# Substitutions in a nanobody directed at a bacterial A/B barrel protein

The target is the stress-response A/B barrel domain-containing protein of Leifsonia xyli subsp. xyli.

Target sequence: MTIRHVVMLKLATEDPSERAEQVARIKAGIESLPAVVPEILSFEVGINALFSGENHDVVLIGDFADAEALQRYVDAPAHREIAGYIRTVVRGRSAVDFEL

Starting nanobody, numbered sequentially along the chain: QVQLQESGGGLVQAGGSLRLSCAASGRGFLFPLMGWYRQAPGKERELVATIDRSGSEVYADSVRGRFTIARDNAKNTVYLQMNSLNPEDTAVYYCNAFTLGLLSQKFYDYWGQGTQVTVSS

Folding the sequences together gives this model.
């Protein structure tokens, strides 16, 4: 029973240059995970293109075989590393995990 | 044990061009994101440009249209082509590699020693 993991991030910075840098880092870090975390069935990163300031800045969409696979991804060392960086730069996080 | 070595800095007249190179050694695989930062005297270090493994590029507004970043994944090397230089571009330029580190979040970055770029009028 596949789980779709959707996370939206709102960055703390209001500086457009810092936002672009931090978005690039989040994207590069997340896109490196499928090579080292086999639980990830698919992963997409979307960068907000409209209504900056109102919208969240980044969306992450991943698919996992089940809730246990999602939990193993959450606990993976590579995920913990990028999540640690993300925590230093975000002010808001919204998530939905749903069955496909 | 990651080492980043910059080259290509120097003195150039306004309107001129320089090409910076940064070679990474000490790891067997590509960094997710590499880039260039600069620090002028009395100023904070600032982003110049980044490029990820797929070739997606980000530029600071002050250099957009004049500077071009590129990477050669086979050589684990990143380049910065700097055109239409002006005196405000005078700074030490630092190569940066961002990765999934095993250390605290303060150590997600690897930095080169820096290369001086001086633009005279």
């Amino acid at each position: 029973m596949t789980i779709r993991h959707v996370v939206m991030l709102k960055l703390a910075t209001e500086d457009p240059s810092e936002r672009a840098e931090q978005v690039a880092r989040i994207k590069a870090g997340i896109e490196s995970l499928p090579a080292v975390v086999p639980e990830i069935l698919s992963f997409e990163v979307g960068i907000n293109a409209l209504f900056s300031g109102e919208n969240h800045d980044v969306v992450l969409i991943g698919d996992f075989a089940d809730a246990e696979a999602l939990q193993r991804y959450v606990d993976a060392p590579a995920h913990r590393e990028i999540a640690g960086y993300i925590r230093t730069v975000v002010r808001g996080r919204s998530a939905v995990d749903f069955e496909l | 044990q990651v080492q980043l070595q910059e080259s290509g800095g120097g003195l150039v007249q306004a309107g001129g061009s320089l090409r910076l190179s940064c070679a990474a050694s000490g790891r067997g695989f590509l960094f997710p994101l590499m880039g260039w930062y600069r620090q002028a005297p009395g100023k904070e270090r600032e982003l110049v440009a980044t490029i990820d493994r797929s070739g997606s590029e980000v530029y600071a507004d002050s250099v957009r249209g004049r500077f071009t970043i590129a990477r050669d994944n086979a050589k684990n090397t990143v380049y910065l082509q700097m055109n239409s230089l002006n005196p405000e571009d005078t700074a030490v330029y630092y190569c940066n590699a961002f990765t999934l580190g095993l250390l605290s979040q303060k150590f997600y970055d690897y930095w080169g020693q820096g290369t001086q770029v001086t633009v005279s009028s």

All structures and effects on binding are computed, not measured, and may be mistaken.

## 1. R to P at position 53

Substituting P for R at position 53, in CDR2, is predicted to be severely damaging, and the starting design remains the parent. R53 only grazes target S32, yet the mutant cannot be placed reliably on the target. So slight a contact hardly explains the loss. Proline restricts the backbone and lacks an amide hydrogen, so it may distort the loop.

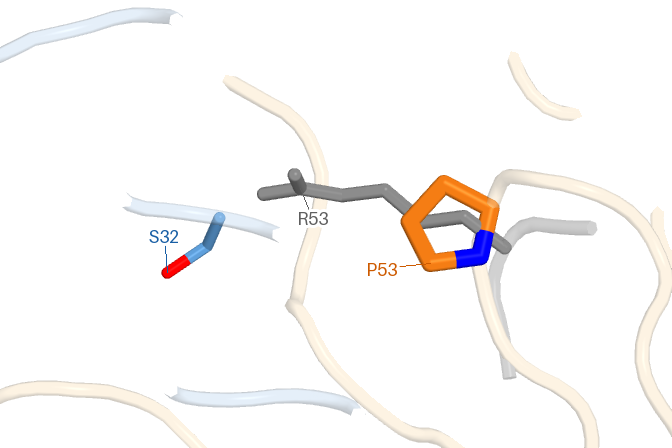
R to P at position 53 beside target S32, with the old side chain in gray, the new one in orange and the target in blue. Throughout, dashed lines are the polar contacts of just the one model drawn; a bond that most other predictions lack is treated as absent in the text.

## 2. T to P at position 50

With T to P at position 50, also in CDR2, the mutant ranks lower and is set aside. P50 sits against target A24, which T50 only brushes. In CDR3, Q105 gains a backbone hydrogen bond to target E81, and F107 replaces F98 and Y108 against target Y85, whose backbone loses its hydrogen bond from Y108. Backbone strain or this rearrangement may outweigh the closer packing.

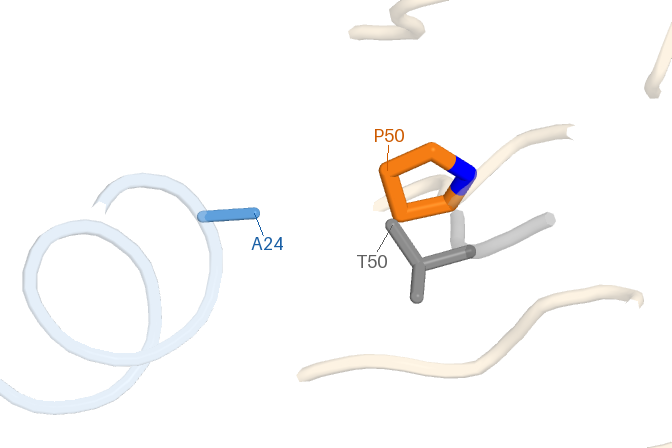
T to P at position 50, with target A24.

## 3. L to R at position 103

Predicted affinity is much higher after L to R at position 103, in CDR3, and this mutant becomes the parent. Neither side chain keeps in contact with the target, but the binding pose shifts. Binder L100 leaves target I82 for S32 and V36, and binder Q105 also meets target V36. Target Y85 loses its packing with binder F98 and its backbone hydrogen bond with binder Y108.

The benefit appears to be indirect. Arginine is more comfortable in water than leucine and may favor a different arrangement of the loop.

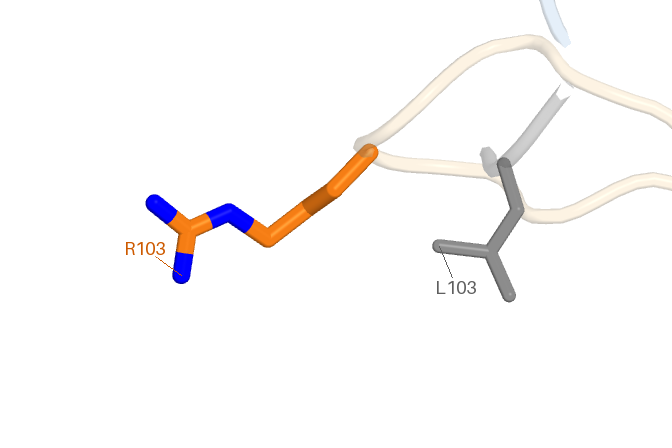
L to R at position 103, with the earlier binder superposed on the new pose and no target residue near enough to show.

## 4. T to S at position 99

T to S at position 99, in CDR3, is expected to hurt, so the parent keeps T99. Neither residue engages the target consistently, and the contacts leave the result unexplained. The branched side chain of threonine may help to hold the loop in shape.

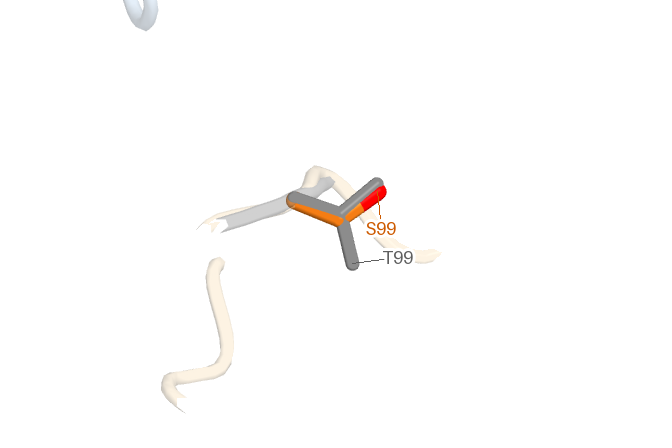
T to S at position 99, with no target residue within drawing range.

## 5. F to R at position 98

The mutant with F to R at position 98, in CDR3, scores far below the parent and is dropped. F98 lies against target R25 and A28, whereas the mutant has no dependable binding pose. A nonpolar ring suits the alanine methyl group and the hydrocarbon stretch of the target's arginine. The substitution probably forfeits that packing while bringing positive charges together.

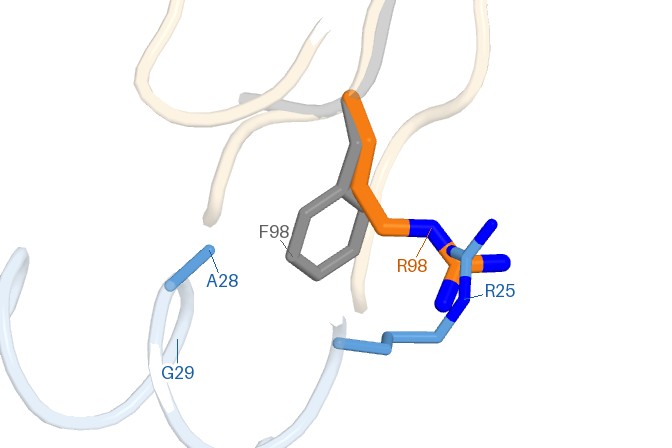
F to R at position 98, with the mutant superposed on the parent's pose near target R25, A28 and G29.

## 6. F to K at position 107

F to K at position 107, in CDR3, lowers predicted affinity and is not kept. F107 rests against target G29, E81 and I82 and makes a backbone hydrogen bond to E81. K107 holds none of these contacts, even though its charge complements the glutamate.

As the pose shifts, binder P32 reaches target G29, and binder Y37 and S56 gain hydrogen bonds to target R25 and K27, respectively. Binder L47, V58 and L100 lose their respective contacts with target E21, A20 and S32. The new interactions seem a poor exchange for the lost packing.

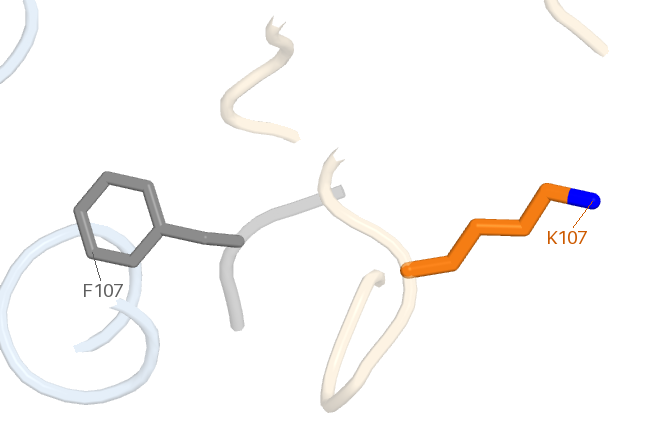
F to K at position 107, with the earlier binder superposed on the new pose and no target residue near enough to show.

## 7. L to D at position 33

L to D at position 33, in CDR1, is expected to hurt badly, and the parent is retained. L33 covers target A24 and A28, a helical turn apart, while D33 only skims A28. These methyl groups offer a carboxylate nothing in return for the water it would shed, so the shorter, charged residue is probably a poor match.

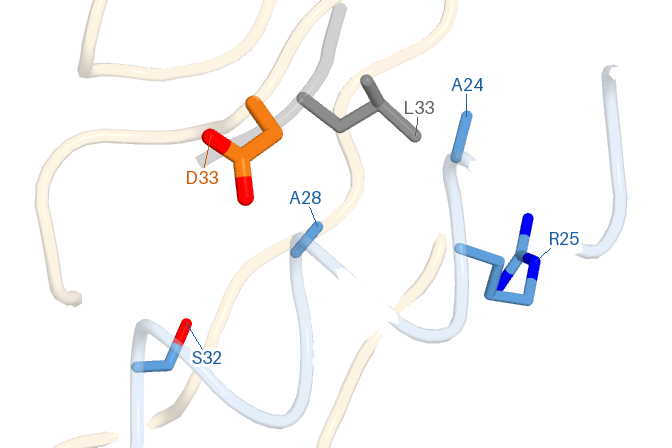
L to D at position 33, with target A24, R25, A28 and S32.

## 8. G to D at position 101

G to D at position 101, in CDR3, is predicted to be advantageous, and it joins R103 in a new parent. Neither residue has a lasting contact with the target, and binder F107 loses its packing against target I82, so the contacts do not account for the gain. Aspartate may make the loop less flexible or interact favorably with nearby positive residues of the binder.

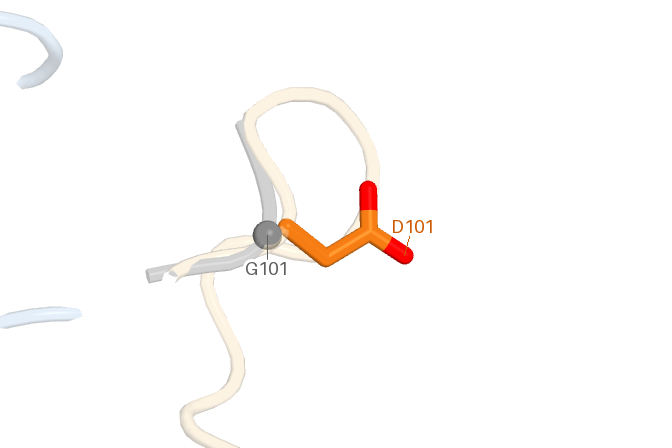
G to D at position 101, with no target residue within drawing range.

## 9. Q to W at position 105

With Q to W at position 105, in CDR3, the mutant ranks far lower and is discarded. Both side chains lie against target V36, P77 and A78, but only glutamine makes a hydrogen bond to the backbone of A78. That bond is a likely part of the difference, although the rigid bulk of tryptophan may also fit poorly.

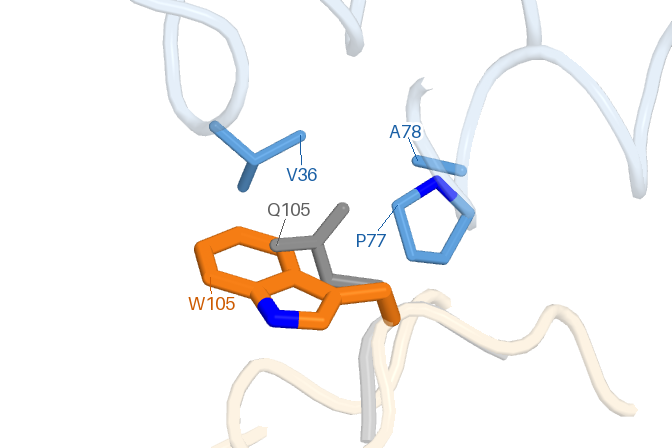
Q to W at position 105, with target V36, P77 and A78.

## 10. L to Y at position 30

L to Y at position 30, in CDR1, is predicted to be tolerated without clear benefit, so the parent stands. L30 brushes target S32 and A35, and Y30 settles more fully against S32. Closer packing at this spot seems to add little.

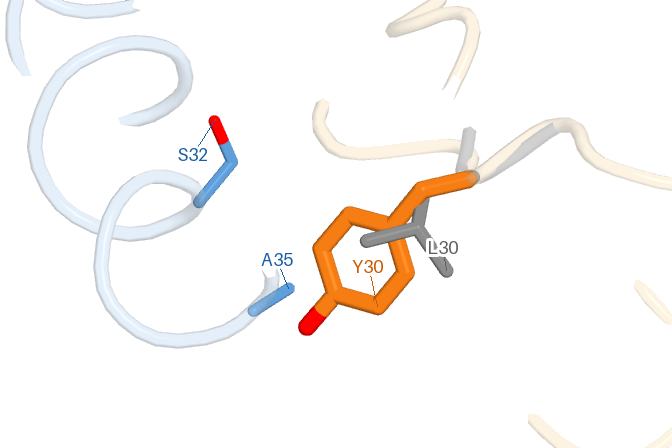
L to Y at position 30, with target S32 and A35.

## 11. S to G at position 56

Predicted affinity is about the same after S to G at position 56, in CDR2, and the parent keeps its serine. S56 has a glancing contact with target K27 that glycine lacks, which suggests that this contact contributes little.

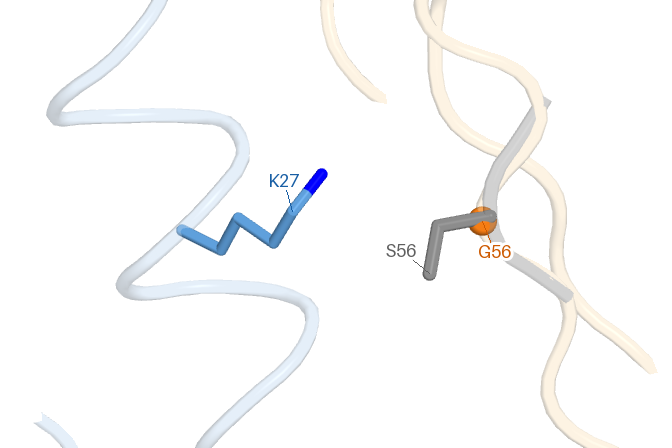
S to G at position 56, with target K27.

## 12. L to I at position 33

The mutant with L to I at position 33 scores below the parent and is not carried forward. Both isomers contact target A24, R25 and A28, and binder S56 even gains a hydrogen bond to target K27. Isoleucine branches closer to the backbone and may fit the helix less well. Nonpolar character alone appears insufficient at this CDR1 position.

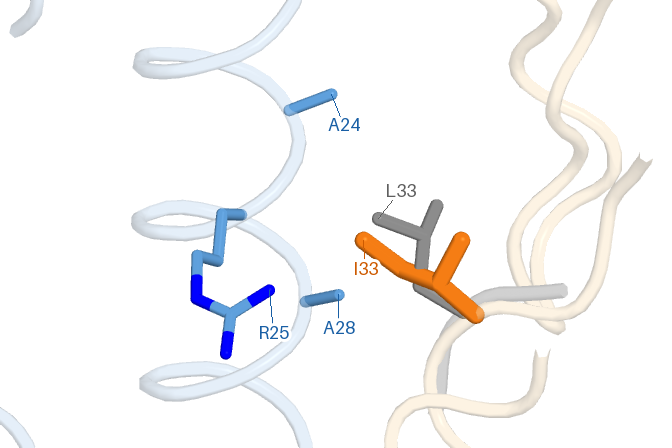
L to I at position 33, with target A24, R25 and A28.

## 13. S to R at position 54

S to R at position 54, in CDR2, ranks about level with the parent and is not adopted. S54 makes a hydrogen bond to target K27, whereas R54 lies along target E31 and forms a salt bridge with it. One polar interaction replaces another, and an ion pair competing with water may be worth no more than the bond it displaces.

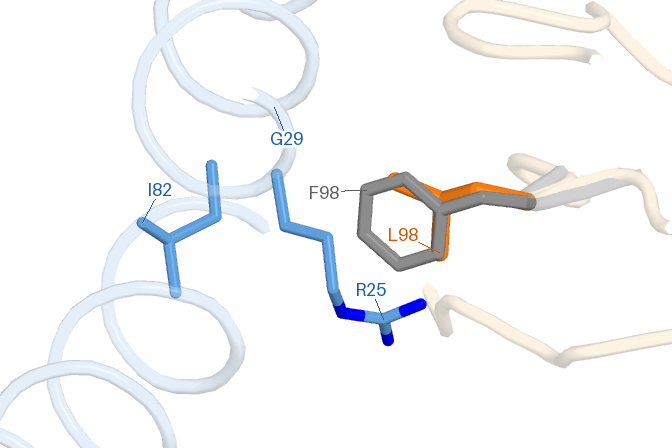
S to R at position 54, with target K27 and E31.

## 14. F to L at position 98

F to L at position 98 is expected neither to help nor to hurt appreciably, and F98 stays. Leucine preserves the contact with target R25. Taken with the arginine mutant, this suggests that the position needs a nonpolar side chain but can do without an aromatic ring.

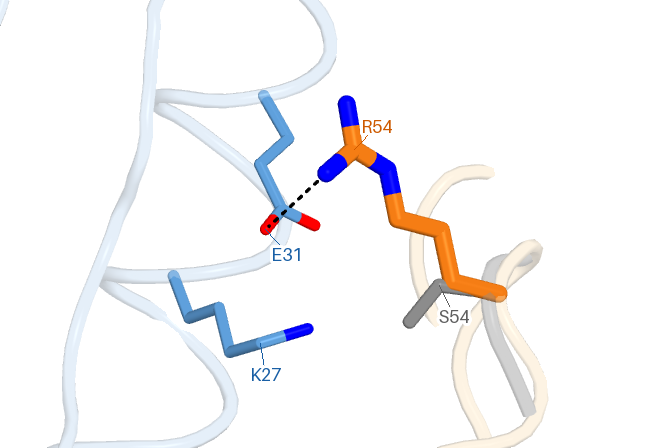
F to L at position 98, with target R25, G29 and I82.

## 15. L to F at position 33

L to F at position 33 is predicted to be damaging, and the parent keeps L33. Phenylalanine meets the same target residues, A24, R25 and A28, so the identity of the neighbors does not explain the loss. Alongside the aspartate and isoleucine mutants, it points to a preference for the size and shape of leucine.

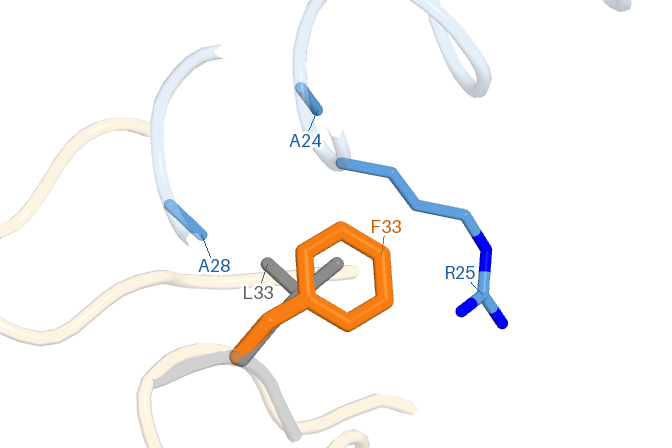
L to F at position 33, with target A24, R25 and A28.

## 16. L to I at position 30

With L to I at position 30, the mutant scores about the same as the parent and is not taken up. Either residue only grazes target S32 and A35, and a new contact between binder L102 and target V36 brings no evident advantage. As with tyrosine, this CDR1 position appears permissive.

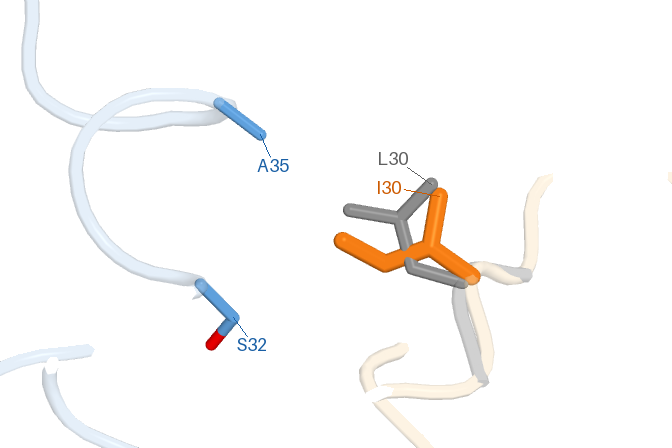
L to I at position 30, with target S32 and A35.

## The final design and what the target favors

The best design carries L to R at position 103 and G to D at position 101. It ranks far higher than the starting nanobody, and its interface is modelled with confidence.

Final sequence: QVQLQESGGGLVQAGGSLRLSCAASGRGFLFPLMGWYRQAPGKERELVATIDRSGSEVYADSVRGRFTIARDNAKNTVYLQMNSLNPEDTAVYYCNAFTLDLRSQKFYDYWGQGTQVTVSS

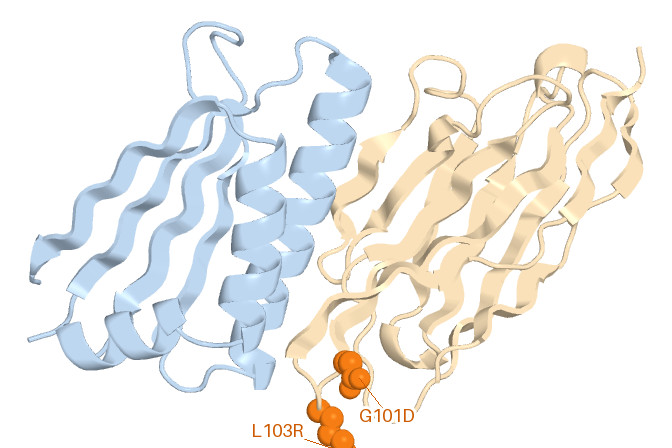
The final complex, with the target in pale blue, the binder in pale orange and the side chains that differ from the start as orange spheres.

The predictions favor nonpolar side chains against the target helix bearing A24, R25, A28 and G29. On the binder, that means leucine at 33, phenylalanine or leucine at 98, and phenylalanine at 107, which also reaches target E81. They also favor glutamine at 105, where it can bond to the backbone of target A78. In the model, binder D52 and D109 form salt bridges with target K27 and R25, respectively, and binder Y37 makes a hydrogen bond to target E21, although no mutant tests these residues.

Away from direct contact, the predictions favor T99, D101 and R103 in CDR3, perhaps for their effect on loop shape. Binder positions 30, 54 and 56 accept the substitutions tried without clear gain. The predictions weigh against proline at 50 or 53, the charged replacements tried at 33, 98 and 107, isoleucine or phenylalanine at 33, and tryptophan at 105.